The target is a PRC-barrel domain protein from Methanohalophilus: MNGSAPKFLSASTIEKDKVEDLNGEDIGHIEELMIDLDFGTVAYAALSFKDKLFAVPWEALSLKEGEHRFVFHHDRSLLEESEGFDRDNWPLSNERKWLTDVYSKYGFAPYWEK

The starting design is a minibinder of 74 residues: NLRRRRVIYRFKMTITLPDGTQLVLRIRAERPELTSEEKEEIKEKLESAGRSILRNLSQAPDASVEIEVVLEER

Predicted structure:
Amino acid sequence: MNGSAPKFLSASTIEKDKVEDLNGEDIGHIEELMIDLDFGTVAYAALSFKDKLFAVPWEALSLKEGEHRFVFHHDRSLLEESEGFDRDNWPLSNERKWLTDVYSKYGFAPYWEK
Amino acid sequence: NLRRRRVIYRFKMTITLPDGTQLVLRIRAERPELTSEEKEEIKEKLESAGRSILRNLSQAPDASVEIEVVLEER
Repeated sequence: MNGSAPKFLSASTIEKDKVEDLNGEDIGHIEELMIDLDFGTVAYAALSFKDKLFAVPWEALSLKEGEHRFVFHHDRSLLEESEGFDRDNWPLSNERKWLTDVYSKYGFAPYWEK
Repeated sequence: NLRRRRVIYRFKMTITLPDGTQLVLRIRAERPELTSEEKEEIKEKLESAGRSILRNLSQAPDASVEIEVVLEER
């Protein structure tokens, strides 16, 4: 059912920001950042890995100093074992159940819970 | 009902790190037509999101980081 306006805003970088794993191997790039305006924070990054998109908590990424590169701070098996999504089948921005599962998978407390 | 007409707003956020590196983001917001006050509220929230982006990725103090958010009309 069509409902409320989306709570997340899509942000894209002008330059592709490549992502490496902990071994320094390229695994993909950041496709979009999804911003939760209500909290003034990043809800998740959409990481492009093997031609699929994966929701990743911002806390799982760090910026490599002096570069437009990020490091993914988990084993790539976390991505390989996830369903992922296609760009034309994006998760609805107003659903928190699936995002709660994402945060739990990465071992982080969701920013909207205490 | 005209007040519920949806408009695509585009914001540009430029985050300048202490080493001069810039992260430039384009934010697309599909919203009912916004008042000037609502546009400013969104800019403030985006600035907060920009600081959150940096605080999780960089150990640099907030005072050494510059964030600029501009609404680009379309």

The binder's second strand pairs with the target backbone at S10, S12 and I14, while its first helix lies across target I35, L37 and G40 to V42. The loop after that helix reaches target W58, L63 and F70. All structures and effects described here are predictions from modelling, and none has been checked by experiment. Each variant alters binder residues in the current lead, which at first is the starting design.

## Variant 1: D19Q/L25V/L57M

Binder L25 rests on target A11, T13 and L33, and L57 on target W58, L63 and F70; D19 is peripheral. The modelled interaction gets weaker. V25 only grazes the target, and M57 meets target L63 and E65 but neither aromatic ring, so lost hydrophobic packing at either place may be responsible.

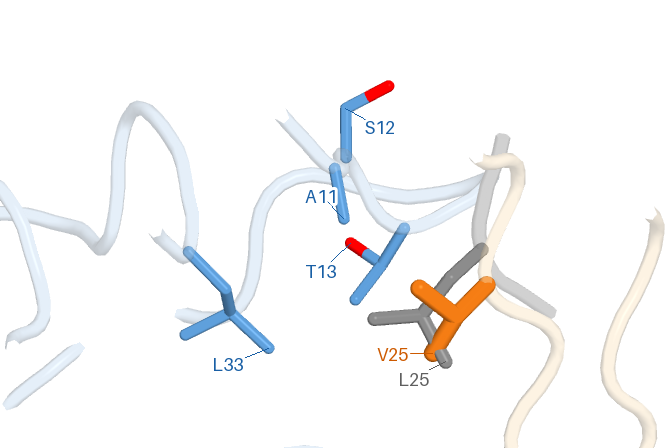
L25V beside target A11, S12, T13 and L33, with the old side chain gray, the new one orange and target residues blue. Here and below, any dashes link polar atoms that lie close in one sampled model; the description keeps to bonds found in a majority of the models.

## Variant 2: L23G/L25V/I27M

Along the binder's pairing strand, L23 brushes target H68, L25 reaches target L33, and I27 covers target L9 and A11. Predicted binding is much weaker, and the binder cannot be placed reliably. Glycine may loosen the strand just as its neighbours' packing is disturbed.

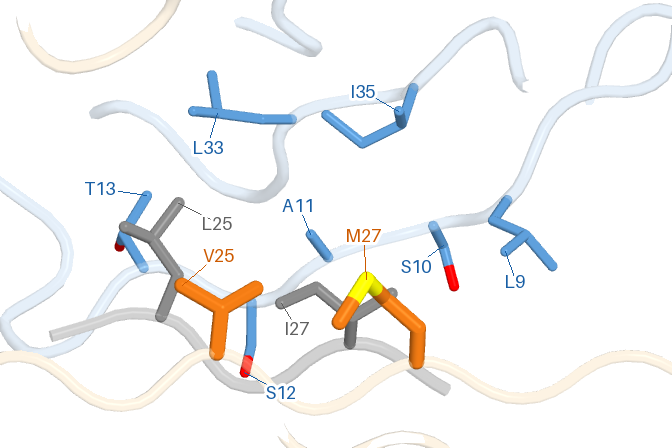
I27M and L25V with target L9 to T13, L33 and I35.

## Variant 3: D19Q/I42T/L46A

Binder I42 and L46 share target L37, L46 also touches target I35, and D19 makes little contact. These changes are predicted to destabilize the complex greatly. No dependable bound structure emerges, plausibly because threonine and alanine are too small to cover this hydrophobic patch.

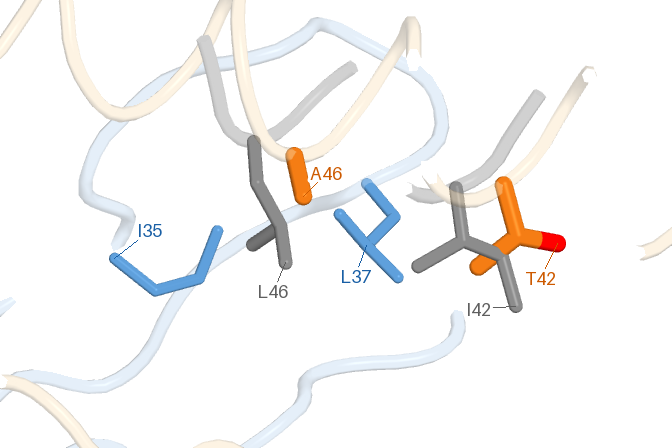
L46A and I42T opposite target I35 and L37.

## Variant 4: L25D/A49K/L57A

Binder A49 sits close against target I35, G40 and T41, while L25 and L57 cover target L33 and W58, respectively. The modelled interaction becomes far weaker, leaving the binding geometry uncertain. Placing charges at packed positions and trimming a leucine could each be costly.

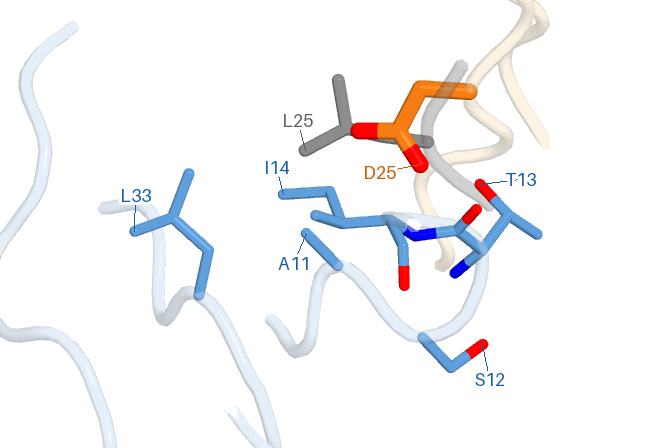
L25D among target A11 to I14 and L33.

## Variant 5: R28K/K45R/L46V

Binder R28 pairs through its backbone with target S10, and both K45 and L46 lean on target L37. Predicted binding weakens. K28 keeps the pairing and R45 adds hydrogen bonds to the backbone of target L37 and D38, but V46 scarcely reaches the target. The lost packing seems to outweigh the new bonds.

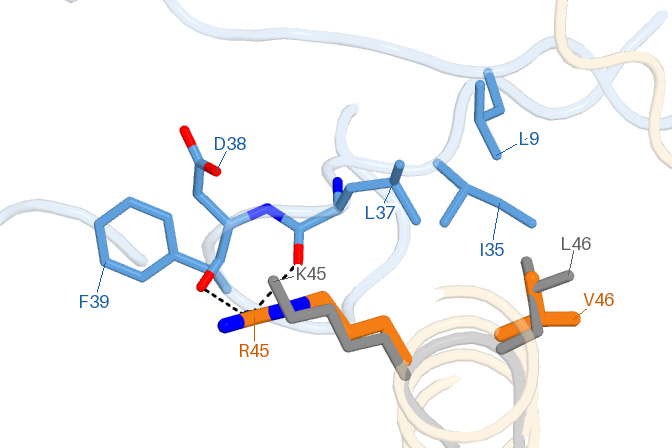
K45R and L46V near target L9, I35, L37 and D38.

## Variant 6: R6Q/L23I/L46F

Binder R6 and L23 hardly touch the target, whereas L46 fits against target I35 and L37. The result is a weaker modelled interaction. F46 keeps target L37 but trades I35 for L9, suggesting that shape matters here more than hydrophobic bulk, although the other changes may contribute.

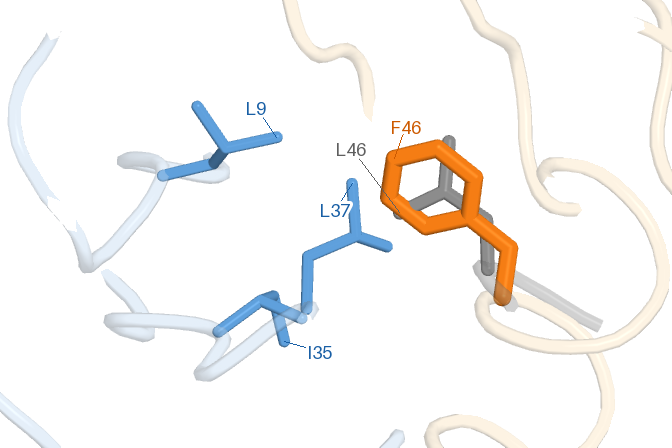
L46F with target L9, I35 and L37.

## Variant 7: T21R/R26P/K45A

Binder T21 touches target H68, R26 pairs with target S12 and lies on I14, and K45 meets target L37. Predicted binding is essentially unchanged. P26 retains the bond to target S12, as proline's carbonyl can still accept one, but the flanking backbone bonds disappear. A new bond from R21 to the backbone of target E67 may compensate, and A45 still reaches target L37. The starting design remains the current lead.

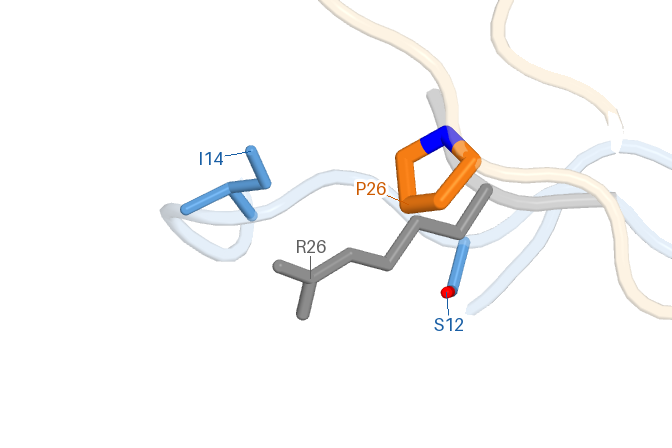
R26P beside target S12 and I14.

## Variant 8: L25Y/E33R/I42M

Binder L25 contacts target A11, T13 and L33, I42 contacts target L37, and E33 has no steady partner. This set is predicted to stabilize the complex and becomes the current lead. Y25 and M42 keep the same partners, perhaps covering them more fully. Binder Q22 and K45 gain hydrogen bonds and I53 reaches target L33, although backbone bonds to target S10 and I14 are lost.

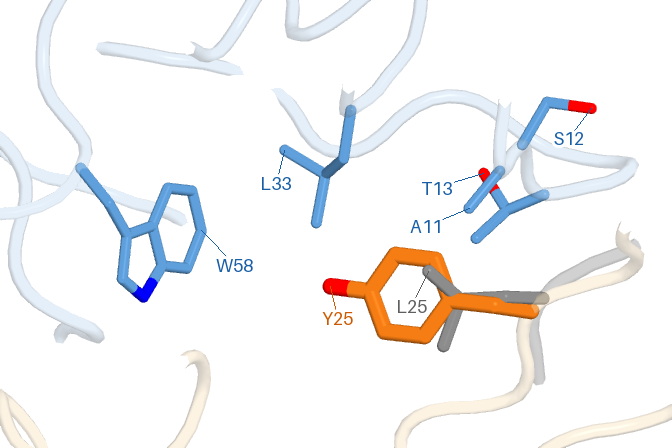
L25Y with target A11, S12, T13, L33 and W58.

## Variant 9: Q22Y/Y25I/L57T

In the current lead, Q22 bonds through its backbone to target H68, Y25 covers the patch around target T13, and L57 touches target L63. The modelled interaction weakens. I25 only skims its patch and Y22 loses the bond, while T57 meets target S62 and L63. Backbone bonds to target S10 and I14 return, apparently without making up for the losses.

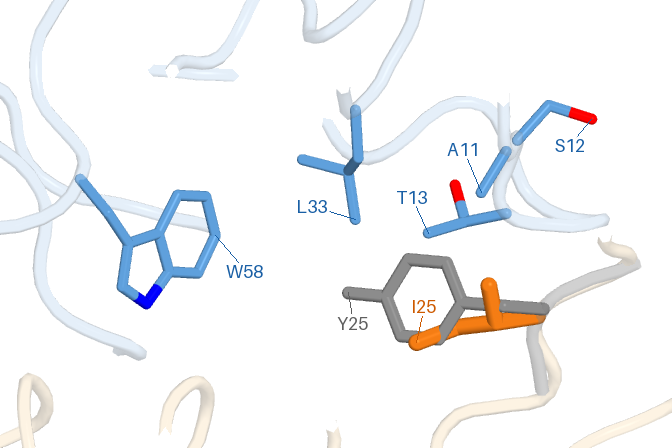
Y25I with target A11, S12, T13, L33 and W58.

## Variant 10: M42F/A49S/R55M

Binder M42 lies on target L37, A49 nestles against target I35 and T41, and R55 grazes target E59. Together the changes are predicted to destabilize the complex. F42 adds contact with target L9 and S49 bonds to the backbone of target T41, while binder K45 loses its bond to target D38 and M55 has no steady partner. These mixed contacts offer no clear explanation.

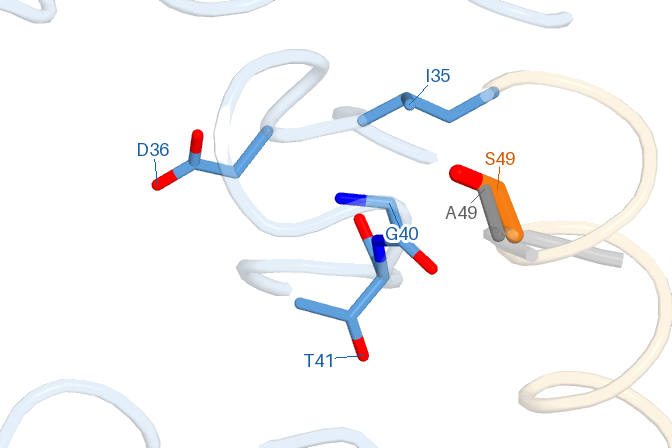
A49S against target I35, D36, G40 and T41.

## Variant 11: V24A/R31V/E41R

Binder V24 and R31 make only glancing contacts, and E41 makes no lasting one. Predicted binding is stronger, and the variant becomes the current lead. A24 restores backbone pairing with target I14, Y25 bonds to target D17, and R55 bonds to the backbone of target E59 and L61. V31 and R41 have no steady target partners, so any benefit from them is probably indirect.

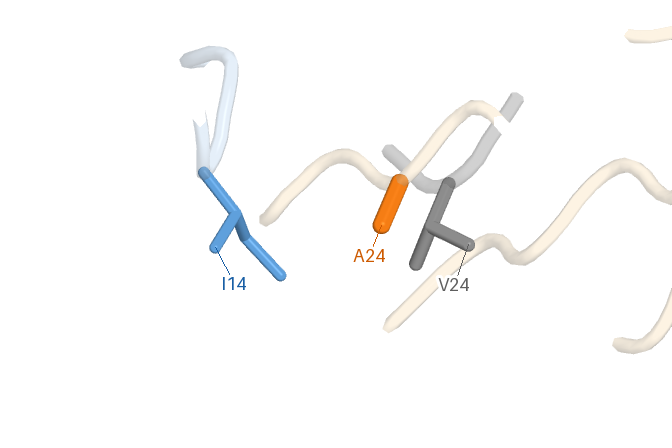
V24A beside target I14.

## Variant 12: T21E/R26F/L57Y

Binder T21 brushes target G66 and E67, R26 lies over target I14, and L57 meets target L63 and E65. The modelled interaction gets stronger, and all three changes are carried forward. E21 hydrogen-bonds to target H68, while F26 and Y57 keep their predecessors' partners. The new bond and broader aromatic surfaces may outweigh the loss of bonds to target I14 and D17.

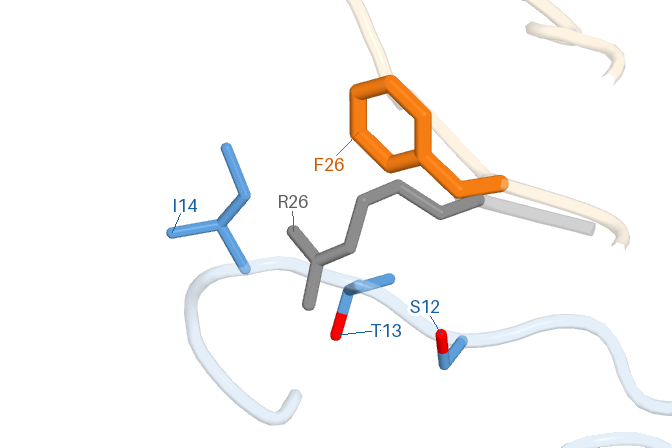
R26F next to target S12, T13 and I14.

## Variant 13: F26P/S36E/K45A

Binder F26 covers target I14, K45 touches target L37 and G40 and bonds to the D38 backbone, and S36 has no regular contact. The variant is predicted to bind more weakly. P26 still pairs with target S12, but A45 retains only target L37. The same proline and alanine were tolerated in variant 7, possibly because there was then no ring or D38 bond to lose.

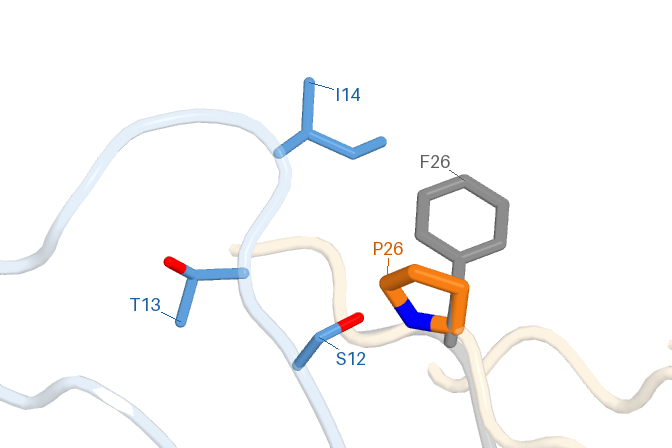
F26P next to target S12, T13 and I14.

## Variant 14: A29P/A49E/Y57I

Binder A29 touches target L9, A49 shares a backbone bond with target G40, and Y57 rests on target L63 and E65. Predicted binding is far weaker, with no trustworthy placement of the binder. Glutamate probably fits poorly where the helix approaches so closely, and proline may also distort the strand.

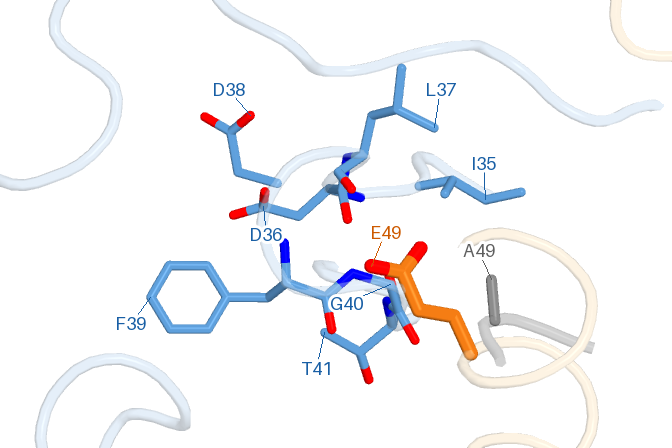
A49E, laid onto the earlier design's pose, with target I35 to T41.

## Variant 15: A49V/I53D/Y57D

Binder I53 sits among target L33, V42 and W58, flanked by A49 on target I35 and Y57 on target L63. The changes are predicted to destabilize the complex severely. The binder shifts, and although V49 still makes contact, D53 keeps only a backbone bond to target W58 and D57 disengages. Aspartate is likely too short and too costly to strip of water for these nonpolar surfaces.

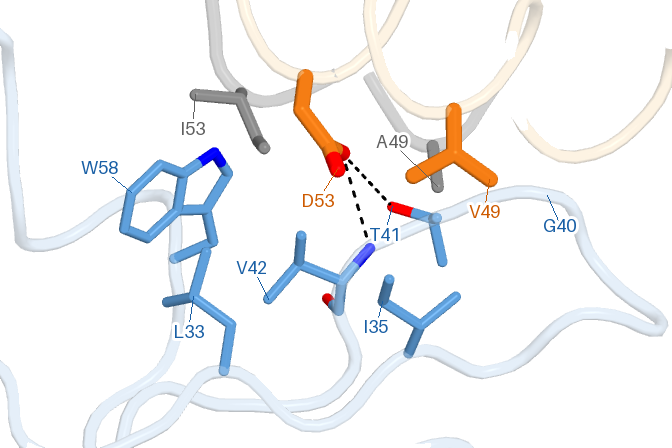
A49V and I53D with target L33, I35, G40 to V42 and W58.

## Variant 16: K45I/L46M/N56E

Binder K45 bonds to the backbone of target D38, L46 covers target I35 and L37, and N56 lightly touches target L61 and S62. The modelled interaction is weaker. I45 cannot form the side-chain bond, M46 makes only loose contact, and E56 stays marginal. Binder M42 also leaves target L37, suggesting a less well seated helix.

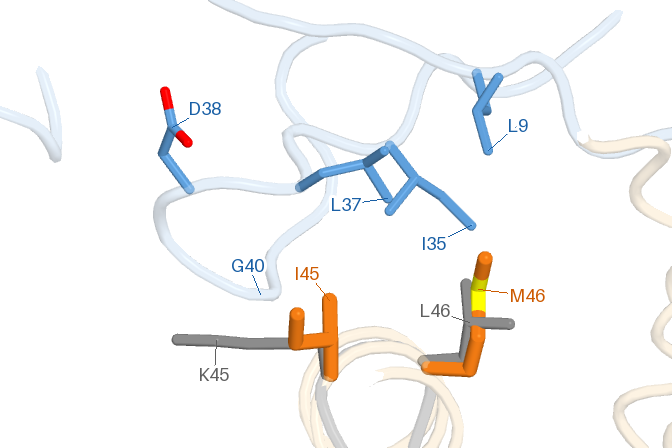
K45I and L46M near target L9, I35, L37, D38 and G40.

## Variant 17: E21D/Q22L/I27W

Binder E21 bonds to target H68, Q22 grazes that histidine, and I27 lies on target L9 and A11. Predicted binding becomes much weaker. D21 and L22 preserve the earlier contacts, and W27 extends to target I35, but binder Y25 loses target A11 and A29 loses target L9. The bulky indole may displace its neighbours.

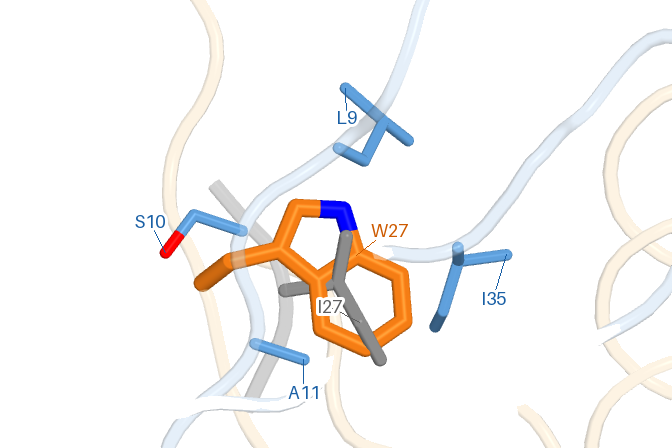
I27W against target L9, S10, A11 and I35.

## The resulting design

The best design is variant 12, whose predicted binding is much stronger than that of the start. It combines L25Y/E33R/I42M, V24A/R31V/E41R and T21E/R26F/L57Y.

Its sequence is: NLRRRRVIYRFKMTITLPDGEQLAYFIRAEVPRLTSEEKERMKEKLESAGRSILRNYSQAPDASVEIEVVLEER

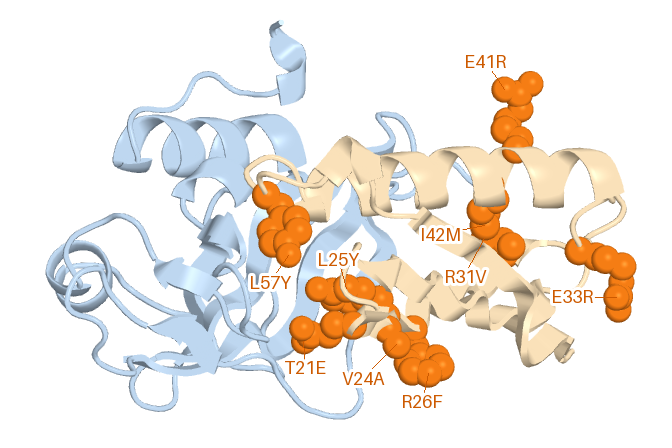
The final complex, with the target pale blue, the binder pale orange and side chains that differ from the start as orange spheres.

Because changes always come in groups, preferences at single positions are inferences. On the binder strand, the predictions favor backbone pairing with target S12, supported by side-chain packing: tyrosine at 25 over target A11, T13 and L33, phenylalanine at 26 on target I14, and isoleucine at 27 on target L9 and A11. Glutamate at 21 offers a partner for target H68.

On the binder helix, they favor methionine at 42 and leucine at 46 around target L37, lysine at 45 reaching the backbone of target D38, a small alanine at 49, and isoleucine at 53 against target L33, V42 and W58. In the following loop, a large side chain such as tyrosine at 57 suits target L63 and E65.

The predictions argue against short branched residues at binder position 25, methionine or tryptophan at 27, replacing leucine at 46, enlarging 49, and charges at 25, 49, 53 or 57. Extra hydrogen bonds appear to be a poor exchange for well-fitted hydrophobic packing.